Q: The target is a bacterial SDR family NAD(P)-dependent oxidoreductase, possibly just one domain of it: MALFSGITALITSGTSGIGRVTAVTFAREGGNVVISGRRQAEGEKVVAEILAAGREHGIKARFVQGDITNEASVQAAVQAAVNISGTLDFAFNNAGIELAGVSLAE

The starting binder is a nanobody, numbered sequentially along its chain: EVQLVESGGGLVQAGGSLRLSCAASGSISSFNLMGWYRQAPGKQRVVVASISGGGGTFYSNSVKGRFTISRDNAKNTVYLQMNSLKPEDTAVYYCWLFSDTAELYWGQGTQVTVSS

The two are predicted to dock like this:
Amino acid sequence: MALFSGITALITSGTSGIGRVTAVTFAREGGNVVISGRRQAEGEKVVAEILAAGREHGIKARFVQGDITNEASVQAAVQAAVNISGTLDFAFNNAGIELAGVSLAE
Amino acid sequence: EVQLVESGGGLVQAGGSLRLSCAASGSISSFNLMGWYRQAPGKQRVVVASISGGGGTFYSNSVKGRFTISRDNAKNTVYLQMNSLKPEDTAVYYCWLFSDTAELYWGQGTQVTVSS
């Protein structure tokens, strides 16, 4: 069983730099990934990279365009994670990972 | 160059408690996640618990309510408080660290044996 199997994470600013590497590494270890960023084309390219890295584990990945400090962007990112696995388990940001713990069932 | 050292394993009777520690040292600026997995002889490794830099926690269903993971950021150390131990918890427990530079590190493991 892969280390992050069944876990879904949001990586903010995940289209470049350390965010992108974090997303790819998380997927390689079996995690589902939602990334955010400002440029749609870069986001879609990184999603393809994430899916390739996690192909062995059948992971899912989505890009959500926007600034995660914006409430609407946060809601869209949470909904994307819920659509993947029913929960958003971790959020990776500049200060580290935060537990989200959000479930579709309420 | 990060090194992880687990401690606190041992032999305990069913229903008992143990507290594992995992100290991280070396070139650590920060981390995204630290956690534990366990592996019993002849079995695949199983994720137990993890804790993020911001204090968020995750537990596998088999340990939820019995195990508590915590952290001390000043010491780069995580702890696993294991209560209500069962024979099926018998395994080598490994610490792991996922750094904020996206590098994954593993410890050498500490044996936990729960007798009936």

A: All structures and binding effects here are computed, not measured.

Q: True or false: N to D at position 32, with A to I at 102, weakens the binder.

A: True, it is predicted to weaken. Originally, N32 in CDR1 rests against target I97, and A102 in CDR3 against the target's helical V21 and T22. The variant has no reliable pose, so its contacts are unknown. Added charge or bulk could be responsible.

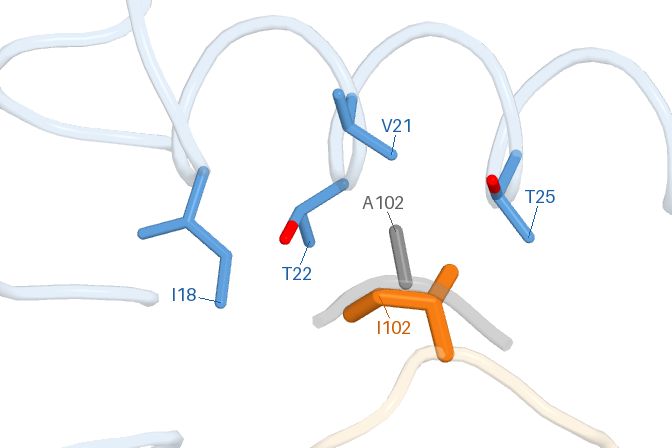
A to I at 102 near target V21 and T22, with the old side chain gray, the new one orange and target residues blue. Dashes in these pictures mark polar contacts in a single prediction; the text follows the consensus of the predictions, so the two can differ.

Q: How would S to G at 52, T to I at 57 and A to H at 102 change the interaction?

A: They would likely weaken it. Binder S52 and T57, in CDR2, only graze the target around L99. Again no dependable pose emerges. Both variants so far enlarge A102, which suggests limited room against the helix, though neither isolates that edit.

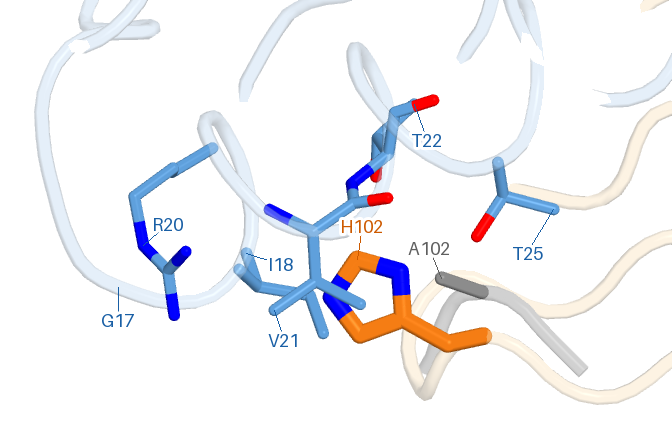
A to H at 102, laid onto the earlier pose, near target I18, V21 and T22.

Q: What's the likely effect of F to I at 58?

A: Likely no real change in binding. This CDR2 side chain trades target I7 for D89, F90 and L99, perhaps exchanging one greasy contact for an equivalent one. The starting design remains the baseline.

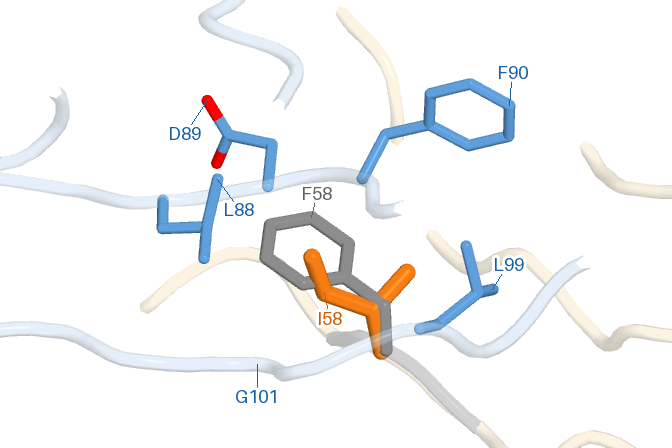
F to I at 58, with the old binder laid onto the new pose, near target D89, F90 and L99.

Q: True or false: T to H at 57, with F to H at 58, weakens the binder.

A: False, predicted binding becomes much stronger, and this is the new baseline. H58 keeps target I7 and adds F90, while H57 brushes F90 instead of L99. Binder S52 also gains F90 and L33 gains F92, though F98 loses target F26. Histidine's polar ring may suit the edge of this aromatic patch, but the two edits share the credit.

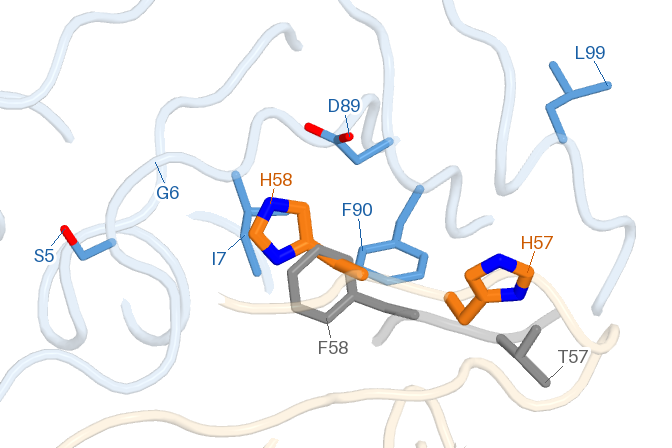
T to H at 57 and F to H at 58, near target I7, D89 and F90.

Q: How would L to A at 33, H to T at 57 and H to F at 58 change the interaction?

A: They are predicted to weaken it. L33, in CDR1, lies against target F4, F90 and F92, whereas alanine just grazes F92. Binder positions 52, 57 and 58 all lose F90, although W96 picks it up. Undoing the histidines may be the cost, but this variant cannot separate that from the alanine.

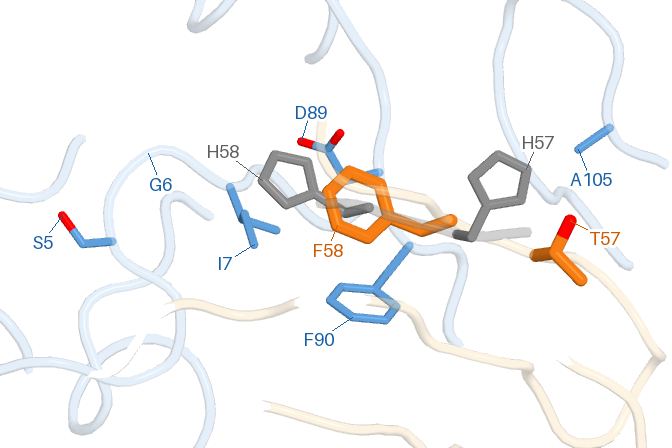
H to T at 57 and H to F at 58, near target I7, D89 and F90.

Q: What's the likely effect of G to N at 54, with F to L at 98?

A: Likely a loss in binding. N54 in CDR2 gains a hydrogen bond to target E98. However, the binder's F98 in CDR3 sits against target F4, T22 and T25, and leucine only skims F26 and I97. Losing the ring plausibly outweighs the new bond.

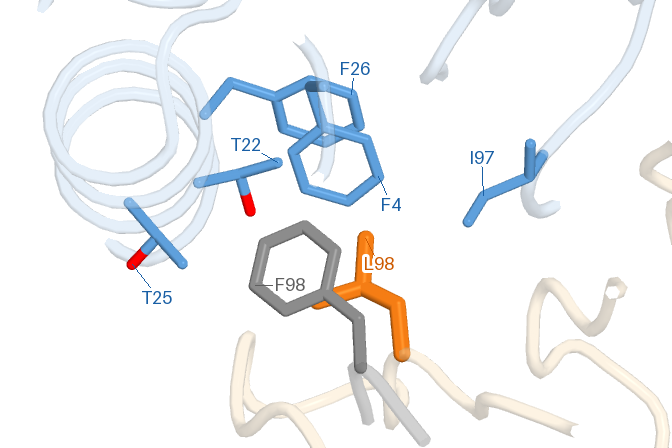
F to L at 98, near target F4, T22, T25 and F26.

Q: True or false: T to I at 101 weakens the binder.

A: True, predicted binding drops. Either side chain at this CDR3 position hardly reaches target I18, and binder residues 52 to 54 gain contacts with target E98. The contacts don't explain the loss.

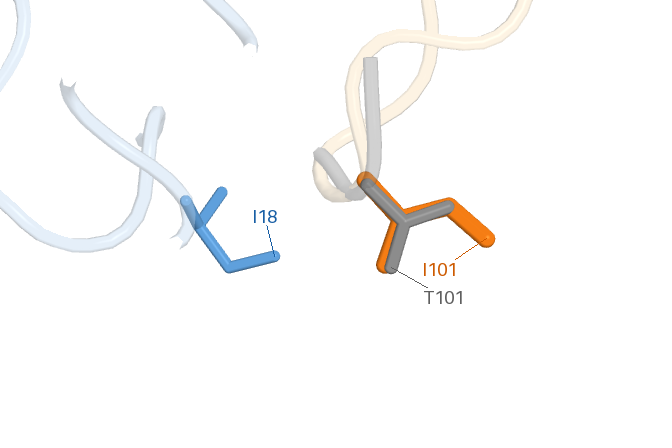
T to I at 101, near target I18.

Q: How would D to R at 100, E to K at 103 and L to I at 104 change the interaction?

A: They are expected to strengthen it, and all three CDR3 edits join the baseline. I104 keeps target L3 and E29 and adds F4. Position 100 still only grazes target I18, and 103 has no lasting contact. Better hydrophobic fit could help, as could a more positive loop near the acidic E29.

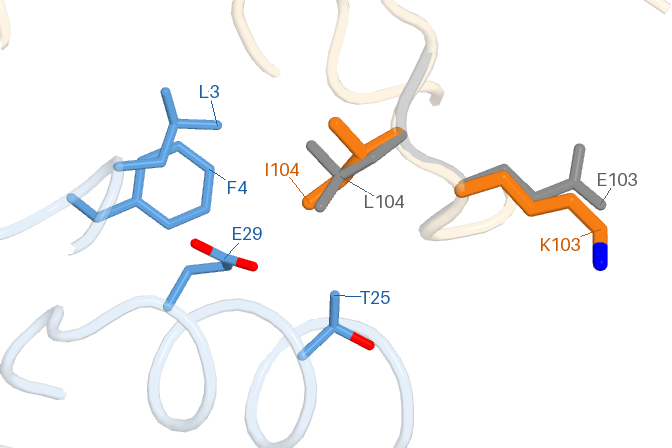
L to I at 104 and E to K at 103, near target L3, F4 and E29.

Q: What's the likely effect of S to I at 52, R to W at 100 and I to V at 104?

A: Likely a large loss in binding. In the baseline, S52 meets target F90, R100 brushes I18, and I104 covers L3, F4 and E29. The variant yields no trustworthy pose, so crowding, lost charge and a shorter side chain at 104 all remain possible causes.

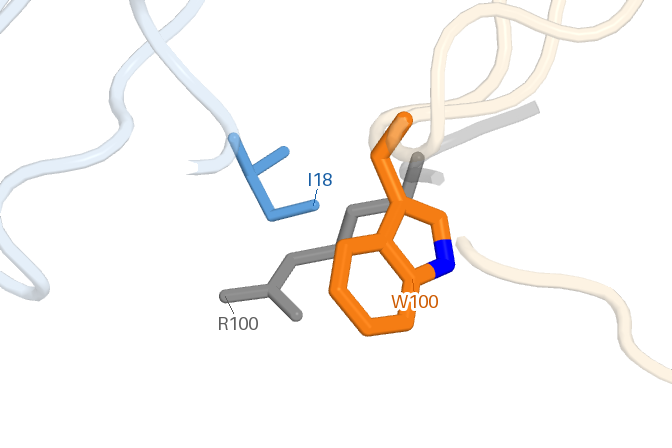
R to W at 100, laid onto the earlier pose, near target I18.

Q: True or false: L to K at 33, with G to V at 56, weakens the binder.

A: True, it becomes far weaker in the prediction. K33 keeps target F90 and F92 but loses F4, and position 56 gives up its light touch on F90. The pose shifts, with binder S52 leaving F90 and I104 leaving L3. A charge among phenylalanines is probably costly, and valine may strain a loop that relies on glycine's flexibility.

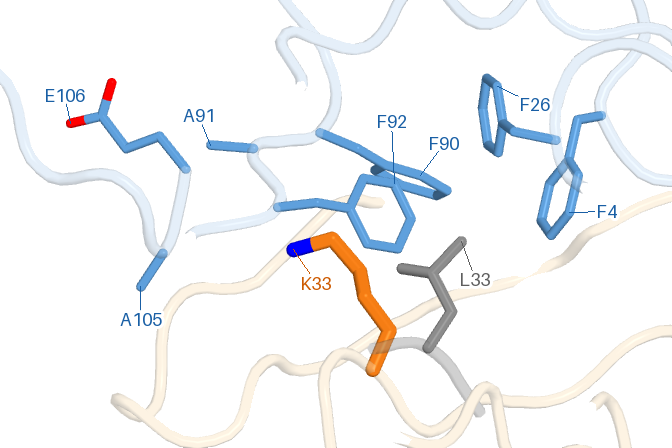
L to K at 33, near target F4, F90 and F92.

Q: How would L to A at 33 alone change the interaction?

A: It would strengthen predicted binding, and it is carried forward. Alanine keeps target F92 but gives up F4 and F90, and binder H58 loses F90 too. Fewer contacts don't explain a gain, though a smaller residue may relieve crowding. The earlier loss involving A33 now points toward the removed histidines.

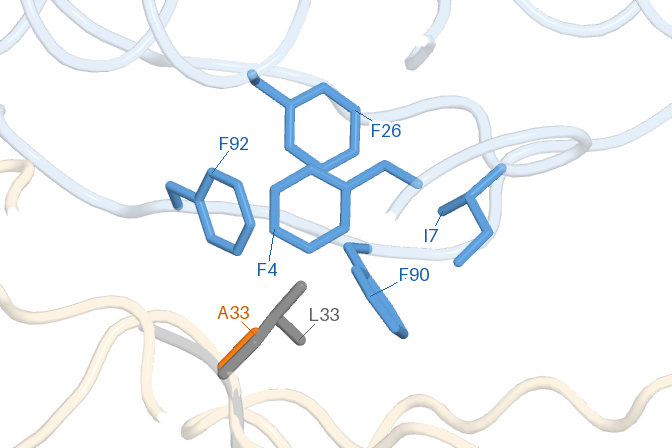
L to A at 33, near target F4, F90 and F92.

Q: What's the likely effect of S to T at 52, G to S at 54 and T to I at 101?

A: Likely no real change in binding. T52 adds target F92 to F90, S54 newly brushes A91, and position 101 still grazes I18. Binder H58 regains F90 while F98 loses F26. The drop predicted earlier for I101 does not show in this setting.

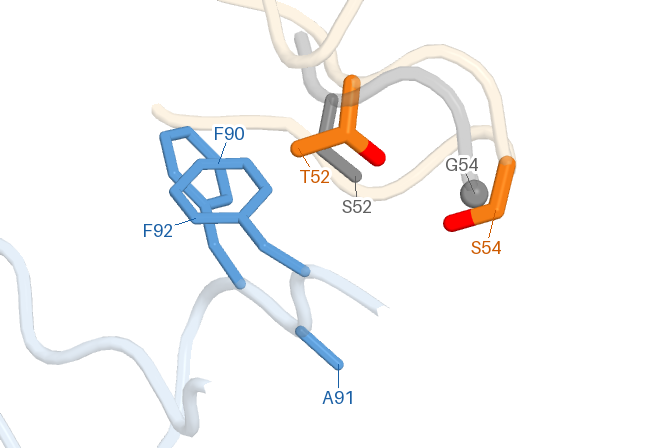
S to T at 52 and G to S at 54, near target F90, A91 and F92.

Q: True or false: F to L at 98, R to D at 100 and I to L at 104 weaken the binder.

A: True, modelled binding weakens. L98 retains target F4 and F92 but loses the helical T22, T25 and F26. D100 lacks the hydrogen bond that R100 makes to target N93's backbone in this baseline, and L104 loses target L3. Any of these could matter, though both variants with L98 fare worse.

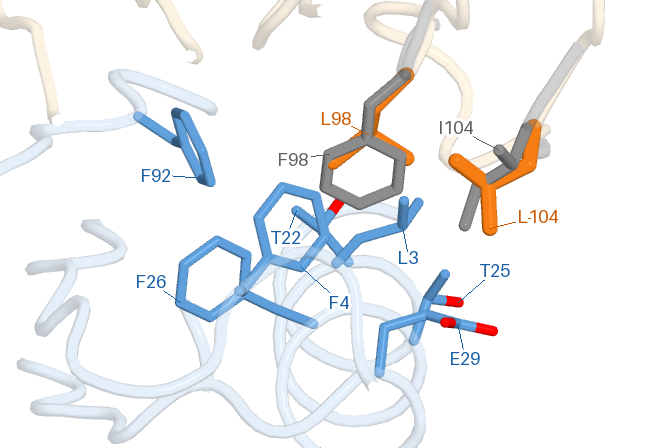
F to L at 98 and I to L at 104, near target L3, F4, T22, T25 and F26.

Q: How would S to F at 50, H to Y at 57 and A to N at 102 change the interaction?

A: They would likely weaken it greatly. F50 in CDR2 adds target F4 and I7 to F90, while Y57 loses its touch on F90. N102 adds T25 and a hydrogen bond to T22. Yet the pose shifts, suggesting that these larger side chains push the binder out of place.

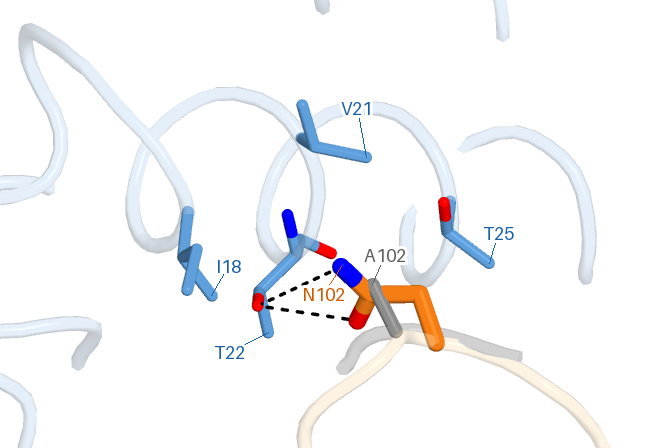
A to N at 102, near target V21, T22 and T25.

Q: What's the likely effect of G to S at 54 alone?

A: Likely no real change in binding. Glycine has no persistent contact, and serine only brushes target A91, probably too lightly to matter.

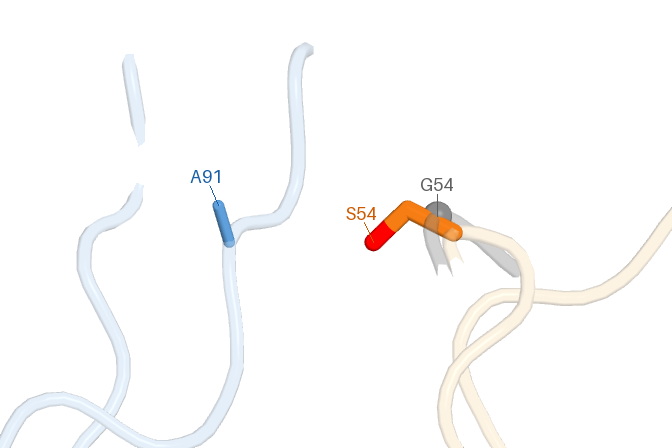
G to S at 54, near target A91.

Q: True or false: S to T at 52 alone weakens the binder.

A: False; its predicted binding barely shifts. Threonine keeps target F90 and adds F92, and binder H58 regains F90. The extra methyl group seems tolerated, but the baseline keeps serine.

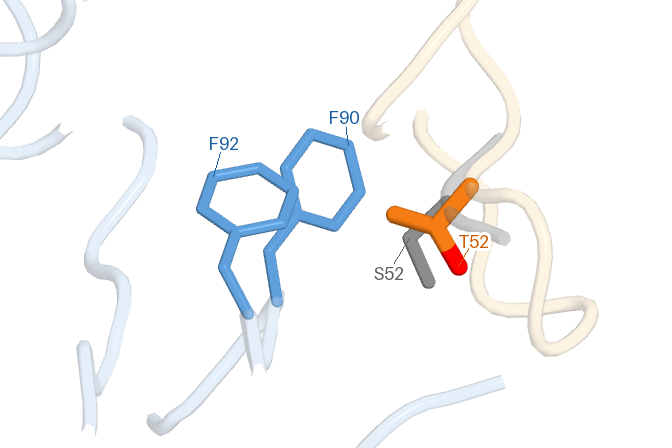
S to T at 52, near target F90 and F92.

Q: How would I to D at 51, W to I at 96 and F to I at 98 change the interaction?

A: They are predicted to weaken it severely. In CDR3, W96 covers target L3 and F4, and F98 bridges F4, the helix and F92. I51 in CDR2 only grazes F90. No credible pose remains. Removing both rings may hollow out the interface, and aspartate at the typically inward-facing position 51 could disturb the nanobody's fold.

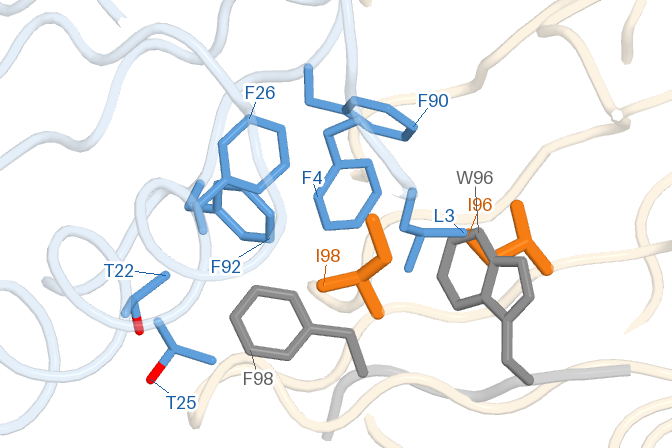
W to I at 96 and F to I at 98, near target L3, F4, F26 and F92.

Q: Which design is best overall?

A: The one carrying A33, H57, H58, R100, K103 and I104, with a confidently modelled interface and far stronger predicted binding than the start: EVQLVESGGGLVQAGGSLRLSCAASGSISSFNAMGWYRQAPGKQRVVVASISGGGGHHYSNSVKGRFTISRDNAKNTVYLQMNSLKPEDTAVYYCWLFSRTAKIYWGQGTQVTVSS

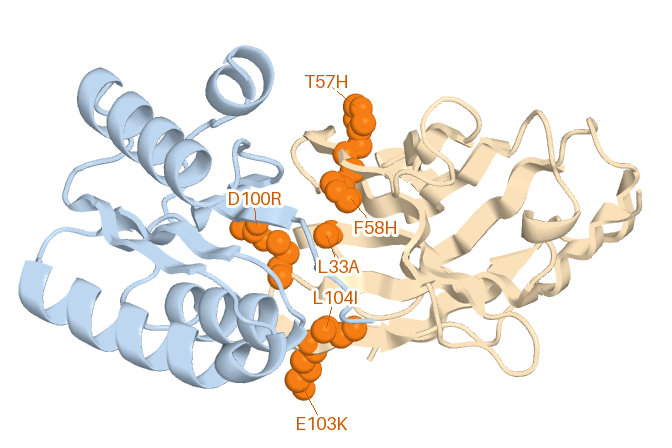
The final complex, with the target pale blue, the binder pale orange and side chains that differ from the start as orange spheres.

Q: What does this target want from a binder?

A: The predictions favor aromatic side chains at the center: binder W96 on target L3 and F4, and F98 among F4, T22, T25, F26 and F92. Around them, they favor small residues, with A33 on target F92, S50 and serine or threonine at 52 on F90, and A102 on V21 and T22.

They also favor histidines at 57 and 58, near target F90 and I7, and the combination of R100, K103 and I104, with arginine bonding to target N93's backbone and isoleucine against L3, T25 and E29. In the binder's framework, V47 covers target M1 and L3, and R45 forms a salt bridge with E29, though neither is varied.

The predictions disfavor variants that remove the ring at 98, put a charge at 33 or enlarge 50 or 102, although each of those edits comes with others. Extra contacts alone are no reason to expect tighter binding.